# An antibody against a Bacteroidota oxidoreductase

The binder, an antibody Fv, covers a helix and its neighbouring loop and strand on an SDR family NAD(P)-dependent oxidoreductase from Bacteroidota. This surface mixes charged side chains with exposed hydrophobic ones. All structures and binding effects here come from assessing computer-built interfaces, not from measurement.

Target sequence: MKNVLVTGANKGIGFEVAKQLAELGYFVFLGCRDLKKGLEAVDSLKELDILNVEALKIDVSDLASVREAASVLTSKIEVLDVLINAGSLESR

Starting design: VH: EVQLVESGGGLVQPGGSLRLSCSASGFTFSNYSMHWVRQVPGKGLVWISFTSHLGSRTAYADSVRGRFIISRDNAKNTLYLEMNNLRGEDTAVYYCARLAGSENDWGQGTLVTVSS VL: DIQLTQSPDSLAVSLGERATINCKSSQSLLYGFSDYSALNWYQQRPGQPPRLLIHWASFRASGVPDRFSGSGFGTDFTLTITSLQAEDVAIYYCQQGLNNSITFGQGTKLEIK

Backbone model:
Amino acid sequence: MKNVLVTGANKGIGFEVAKQLAELGYFVFLGCRDLKKGLEAVDSLKELDILNVEALKIDVSDLASVREAASVLTSKIEVLDVLINAGSLESR
Amino acid sequence: EVQLVESGGGLVQPGGSLRLSCSASGFTFSNYSMHWVRQVPGKGLVWISFTSHLGSRTAYADSVRGRFIISRDNAKNTLYLEMNNLRGEDTAVYYCARLAGSENDWGQGTLVTVSS
Amino acid sequence: DIQLTQSPDSLAVSLGERATINCKSSQSLLYGFSDYSALNWYQQRPGQPPRLLIHWASFRASGVPDRFSGSGFGTDFTLTITSLQAEDVAIYYCQQGLNNSITFGQGTKLEIK
Repeated sequence: MKNVLVTGANKGIGFEVAKQLAELGYFVFLGCRDLKKGLEAVDSLKELDILNVEALKIDVSDLASVREAASVLTSKIEVLDVLINAGSLESR
Repeated sequence: EVQLVESGGGLVQPGGSLRLSCSASGFTFSNYSMHWVRQVPGKGLVWISFTSHLGSRTAYADSVRGRFIISRDNAKNTLYLEMNNLRGEDTAVYYCARLAGSENDWGQGTLVTVSS
Repeated sequence: DIQLTQSPDSLAVSLGERATINCKSSQSLLYGFSDYSALNWYQQRPGQPPRLLIHWASFRASGVPDRFSGSGFGTDFTLTITSLQAEDVAIYYCQQGLNNSITFGQGTKLEIK
């Protein structure tokens, strides 16, 4: 199974990219700064029968946050196949 | 404003049938799974049935499996529950619900009474 | 089936005091391999439909006062109500939403002492 991280994935273009990759059969980590919004995105995708997703707290502007996210991913997957940085600068 | 309005409740004899409807507005109905939850007066909430956003997947509580049929018409923004072979223990208030994380909405409920 | 057991079945608490309601799940409510639990709390006041208070174990729903908080992990969860007010008289339910099949706890009735 191929694993994807999409940052800024809780809304807008990032959310749509994550949704389409999940529909194609990738396992998608929904990266967002605000975990609550990430979990809301998981809820929305669940309602569309899209279950191959998981929220990941990540702020791409914060090195400590990036390191923590990398540690979480290393504990869950051996390979991250695709990284898409979709919208960290658009969020508040 | 999200609204869910149940209708079709009433008095029915044991062994009878009844069809409940739930009219939905204020959200994109076809993007959400929908649920029926019932509550015997004075008792707790009991989940009954679920249908996926396009109606392709359904699930039922054991107590109603084989007797109740959940369905939806996305063109009419309406959820249905066909209740067959009704029994006294089916007497309850029936709620239509959207249970989508923080997007959580319930109707006022419709009373179904199964009595001779 | 995932079973949810609440404790206590009922409690009476004085106005302004703290109420604590527990919910125990027969199996883990962790979503996927995450640290996030798919556990919700509802309030049902007399004559009203249920109202969501807490989702994902600890996130307050919109419009829910700060005196309501949720905590817990995996199988053990707690709803805490501080500064209890008269309008908090209700039955409280936990609910799991881990998969397509939903389960509610049996309910906990909260009264003013």

Numbering runs sequentially along each chain. Each variant is built on, and compared with, the current lead.

## The heavy-chain loops

What does heavy S52K do in CDR-H2?

Prediction: The variant binds more tightly. Ser52 only grazes target Asp49, whereas lysine forms a salt bridge with it and hydrogen-bonds to the target Lys46 backbone. These gains probably outweigh two hydrogen bonds lost elsewhere. This becomes the current lead.

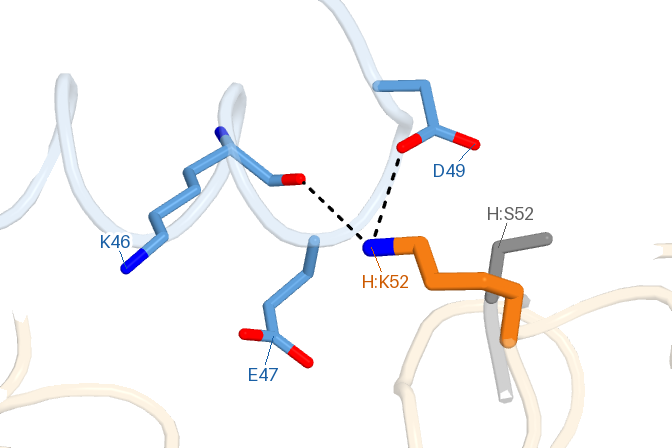
Heavy S52K near target Lys46, Glu47 and Asp49, with the old side chain gray, the new one orange and target residues blue. The close-ups each come from a single predicted structure, whose polar contacts are dashed; some don't hold up in repeat predictions, and the text doesn't count them.

How does heavy S102Y fare in CDR-H3?

Prediction: Binding is weaker. Serine rests against target Glu40, and tyrosine also reaches target Lys36. However, light His55 leaves Glu40 for target Asp43, and heavy Asn31 loses target Leu48, suggesting that the ring displaces its neighbours.

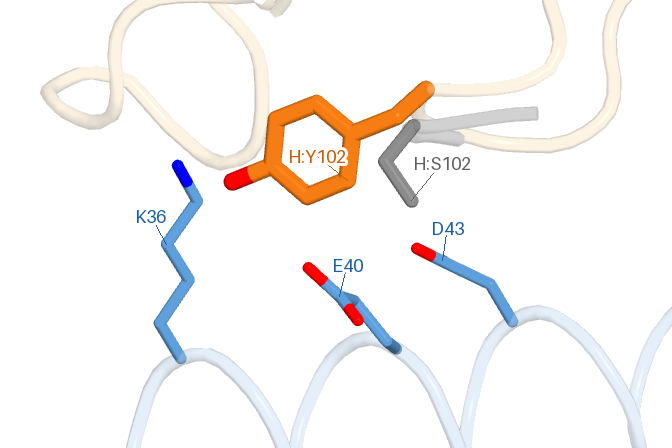
Heavy S102Y with target Lys36, Glu40 and Asp43.

What follows from heavy S33I in CDR-H1?

Prediction: It binds far worse. Serine hydrogen-bonds to target Glu47 through both backbone and side chain, while isoleucine replaces the side-chain bond with packing. Heavy Lys52 and His53 lose their bonds to the target backbone, so the extra bulk may push this region apart.

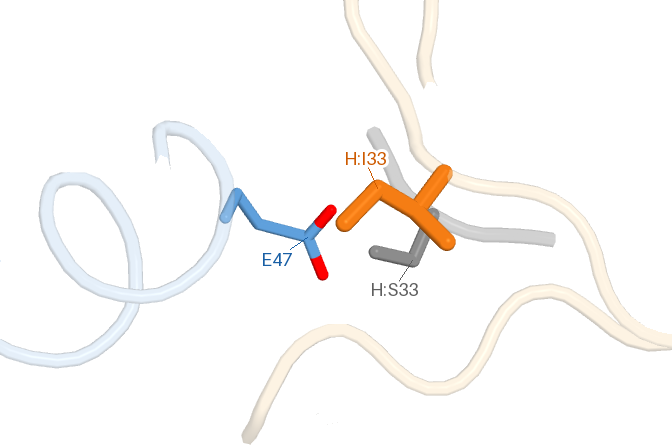
Heavy S33I beside target Glu47.

## The light-chain loops

What is the effect of light Y36N in CDR-L1?

Prediction: The variant binds more weakly. Tyrosine covers target Leu35 and Leu39, but the shorter, polar asparagine reaches only Leu39, probably leaving hydrophobic surface uncovered. The heavy Lys52 salt bridge also disappears.

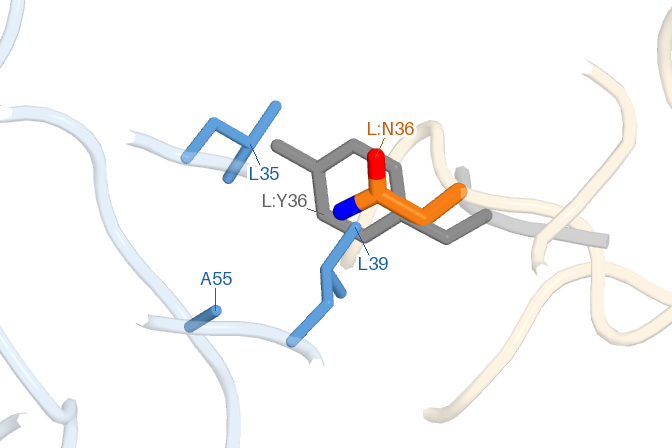
Light Y36N with target Leu35, Leu39 and Ala55.

And light W56K in CDR-L2?

Prediction: Binding is much worse. Tryptophan lies across target Leu39, Val42 and Asp43 and hydrogen-bonds to Asp43. The lysine variant has no reliable modelled placement, plausibly because a flexible charged chain cannot replace that broad ring.

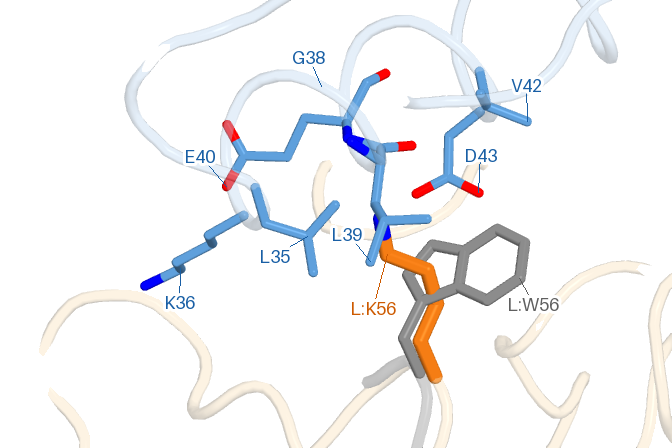
Light W56K laid onto the earlier design's pose, with target Leu35, Lys36, Gly38, Leu39, Glu40, Val42 and Asp43.

How does light G97R in CDR-L3 compare?

Prediction: It binds far more weakly. Arginine keeps glycine's backbone hydrogen bond to target Lys46 and adds a salt bridge to target Glu47. Yet heavy Ser33 loses its side-chain bond to Glu47, and light Trp56 loses target Val42. There may be little room for a side chain here.

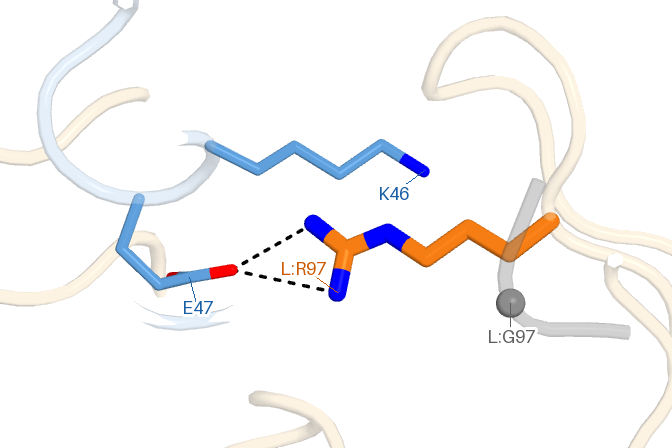
Light G97R with target Lys46 and Glu47.

## Around target Glu47

What happens with heavy S33K?

Prediction: This variant binds much worse. Lysine trades serine's side-chain bond to target Glu47 for packing and gains a salt bridge to target Asp49. As with isoleucine, heavy Asn31, Lys52 and His53 all lose contacts, which points to size as the shared problem.

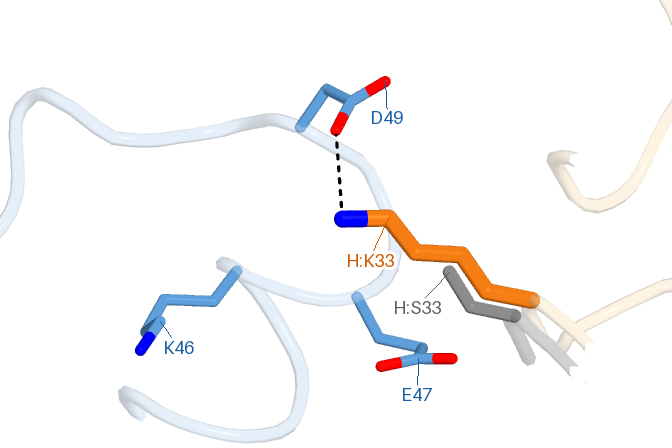
Heavy S33K with target Lys46, Glu47 and Asp49.

What about heavy N31F/light G97K, in CDR-H1 and CDR-L3?

Prediction: Together they bind far more weakly. Heavy Asn31 sits against target Leu48, which phenylalanine hardly reaches. Light Lys97 keeps the backbone bond and pairs with target Glu47, but light Leu98 loses its backbone bond to target Lys46. Crowding is plausible, though the two swaps cannot be judged separately.

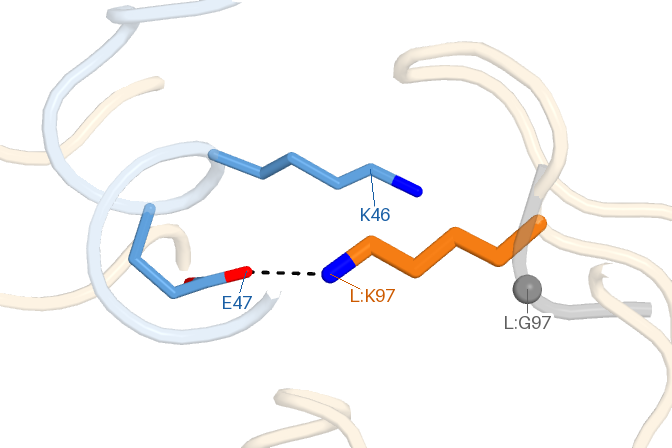
Light G97K with target Lys46 and Glu47.

## The light chain along the helix

What does light Y36L do?

Prediction: Binding is far weaker, and no dependable complex emerges. Although hydrophobic, leucine apparently cannot stand in for tyrosine against target Leu35 and Leu39. Together with the asparagine result, this suggests that the ring's reach and shape matter.

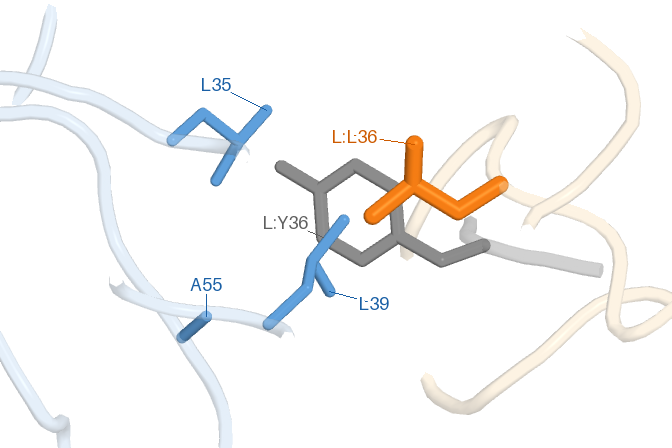
Light Y36L with target Leu35, Leu39 and Ala55.

How does light L98P fare in CDR-L3?

Prediction: It binds much worse. Leu98 makes a backbone hydrogen bond to target Lys46, while the proline variant settles into no trustworthy position. Proline lacks an amide hydrogen and restricts the backbone, either of which could disturb this loop.

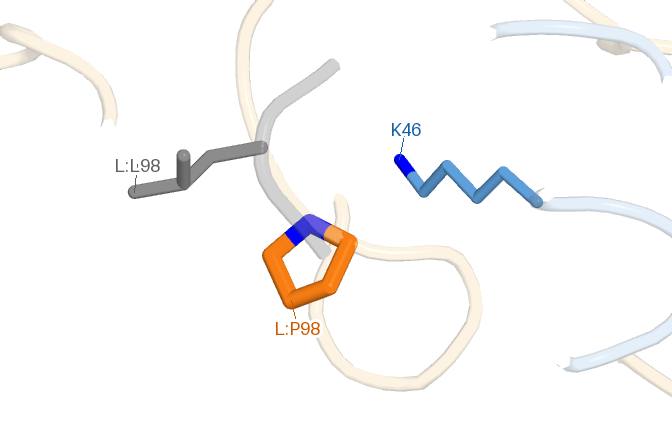
Light L98P laid onto the earlier design's pose, beside target Lys46.

What comes of light F59Y/G97V, in CDR-L2 and CDR-L3?

Prediction: The pair binds much more weakly. Phe59 touches target Leu35, Lys36 and Leu39, and tyrosine gives up Leu35. Val97 retains the backbone bond to target Lys46, but light Leu98 loses its own. Either swap could be responsible, although every replacement of Gly97 so far accompanies a large predicted loss.

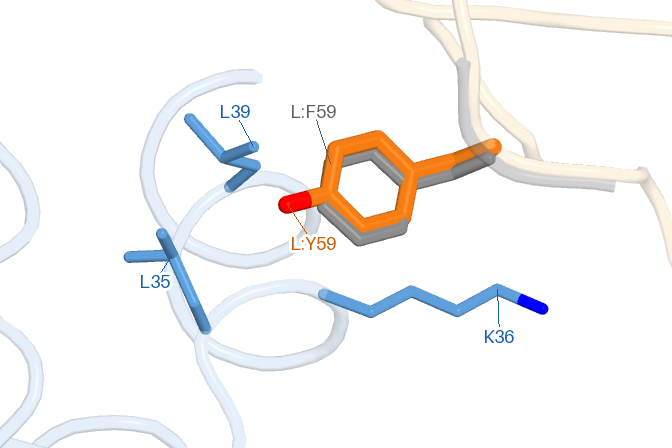
Light F59Y with target Leu35, Lys36 and Leu39.

## CDR-L3 and CDR-H2

What is the effect of light I102A in CDR-L3?

Prediction: The variant binds better. Neither residue touches the target consistently, and heavy Ser33 even loses its side-chain bond to target Glu47. The contacts do not explain the gain, though a smaller residue might let the loop settle differently. This is now the current lead.

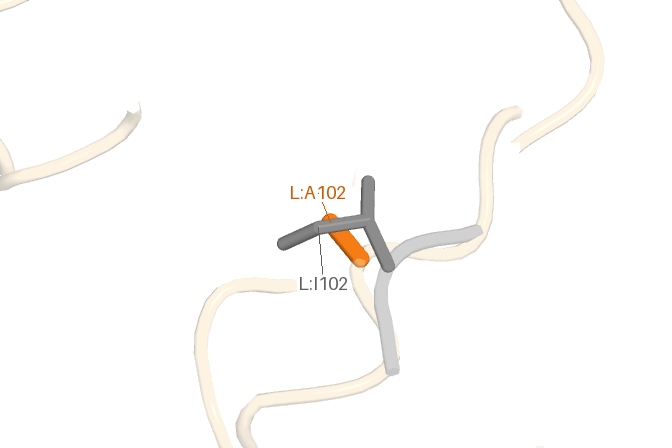
Light I102A, with no target residue close enough to be drawn.

How does heavy K52Y compare?

Prediction: Binding is far worse. Tyrosine still leans on target Asp49 but forfeits lysine's salt bridge and its bond to the target Lys46 backbone. Heavy Asn31 and Ser102 also lose contacts, hinting that the ring fits poorly.

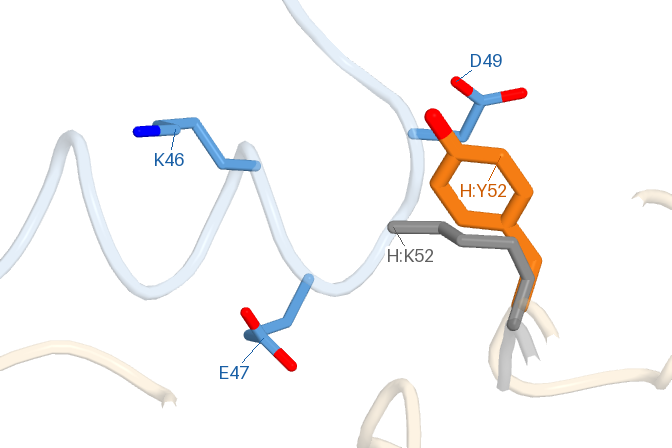
Heavy K52Y with target Lys46, Glu47 and Asp49.

And heavy K52S/E103N, in CDR-H2 and CDR-H3?

Prediction: Binding is about the same, so the current lead stays. Serine surrenders lysine's bonds, while heavy Ser33 regains its side-chain bond to target Glu47. Glu103 only brushes target Ser44, and asparagine makes no lasting contact. The swaps may offset each other, but lysine is evidently dispensable in this combination.

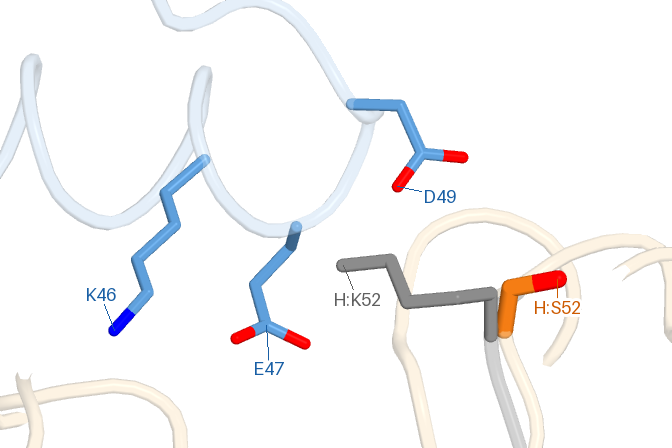
Heavy K52S with target Lys46, Glu47 and Asp49.

What does heavy K52H do?

Prediction: It binds far more weakly. Histidine loses lysine's bonds and scarcely meets target Asp49, and heavy His53 loses its bond to the target Glu47 backbone. Since the serine-containing variant holds up, ring bulk probably matters beyond the missing charge.

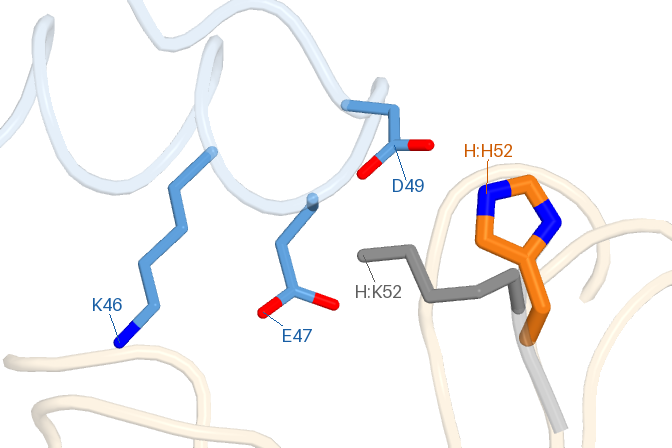
Heavy K52H with target Lys46, Glu47 and Asp49.

## CDR-L3 and the light framework

What follows from light N99D in CDR-L3?

Prediction: Binding is essentially unchanged, and the swap is not kept. Asparagine skims target Lys46, while aspartate makes a backbone hydrogen bond to it. No salt bridge appears, which may explain why the charge adds little.

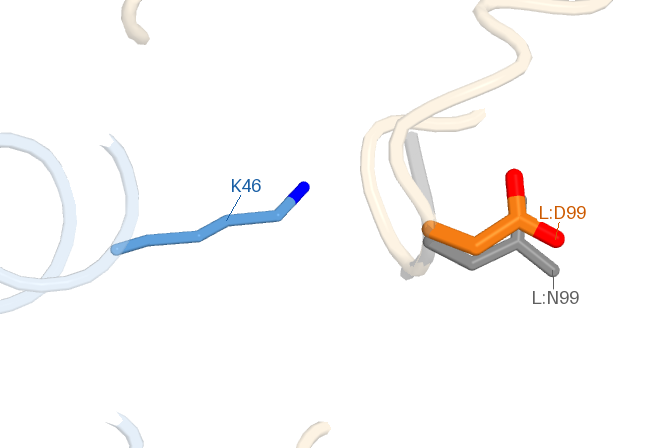
Light N99D beside target Lys46.

How does light H55F/N100D fare, in the framework and CDR-L3?

Prediction: The pair binds more tightly and becomes the current lead. His55 rests on target Glu40, and phenylalanine extends that packing to target Lys36. Heavy Ser102 gains a hydrogen bond to Glu40, and light Tyr36 reaches target Ala55. Asn100 hardly touches target Lys46, while Asp100 lies near the like-charged target Asp49. Better packing may outweigh that repulsion, but neither swap is tested alone.

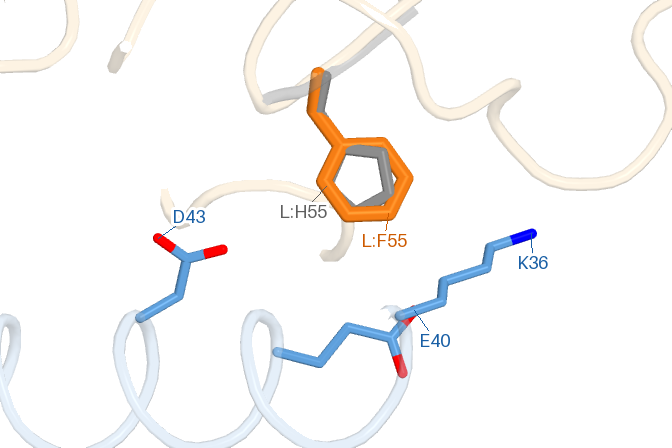
Light H55F with target Lys36, Glu40 and Asp43.

## The whole interface

The best design carries heavy S52K and light H55F/N100D/I102A. It is predicted to bind far better than the starting design, with a confidently modelled interface.

Final design: VH: EVQLVESGGGLVQPGGSLRLSCSASGFTFSNYSMHWVRQVPGKGLVWISFTKHLGSRTAYADSVRGRFIISRDNAKNTLYLEMNNLRGEDTAVYYCARLAGSENDWGQGTLVTVSS VL: DIQLTQSPDSLAVSLGERATINCKSSQSLLYGFSDYSALNWYQQRPGQPPRLLIFWASFRASGVPDRFSGSGFGTDFTLTITSLQAEDVAIYYCQQGLNDSATFGQGTKLEIK

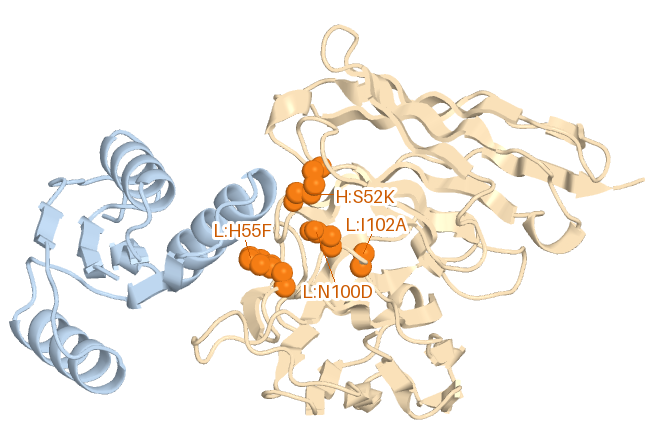
The final complex, with the target pale blue, the binder pale orange and side chains that differ from the start as orange spheres.

On the target's hydrophobic patch of Leu35, Leu39 and Val42, the predictions favor aromatic cover from light Tyr36, Trp56 and Phe59. Light Phe55, introduced as part of a pair, adjoins them at target Lys36 and Glu40.

Around target Lys46 to Asp49, they favor close backbone hydrogen bonding, with small residues at heavy 33 and light 97. Heavy Lys52 and Arg57 supply positive partners for target Asp49. Serine suits heavy 102 better than tyrosine, and alanine suits light 102 better than isoleucine.

The predictions argue against rings at heavy 52, proline at light 98, and stripping the aromatics from light 36 or 56. They also argue against adding a salt bridge where the longer side chain costs its neighbours their contacts.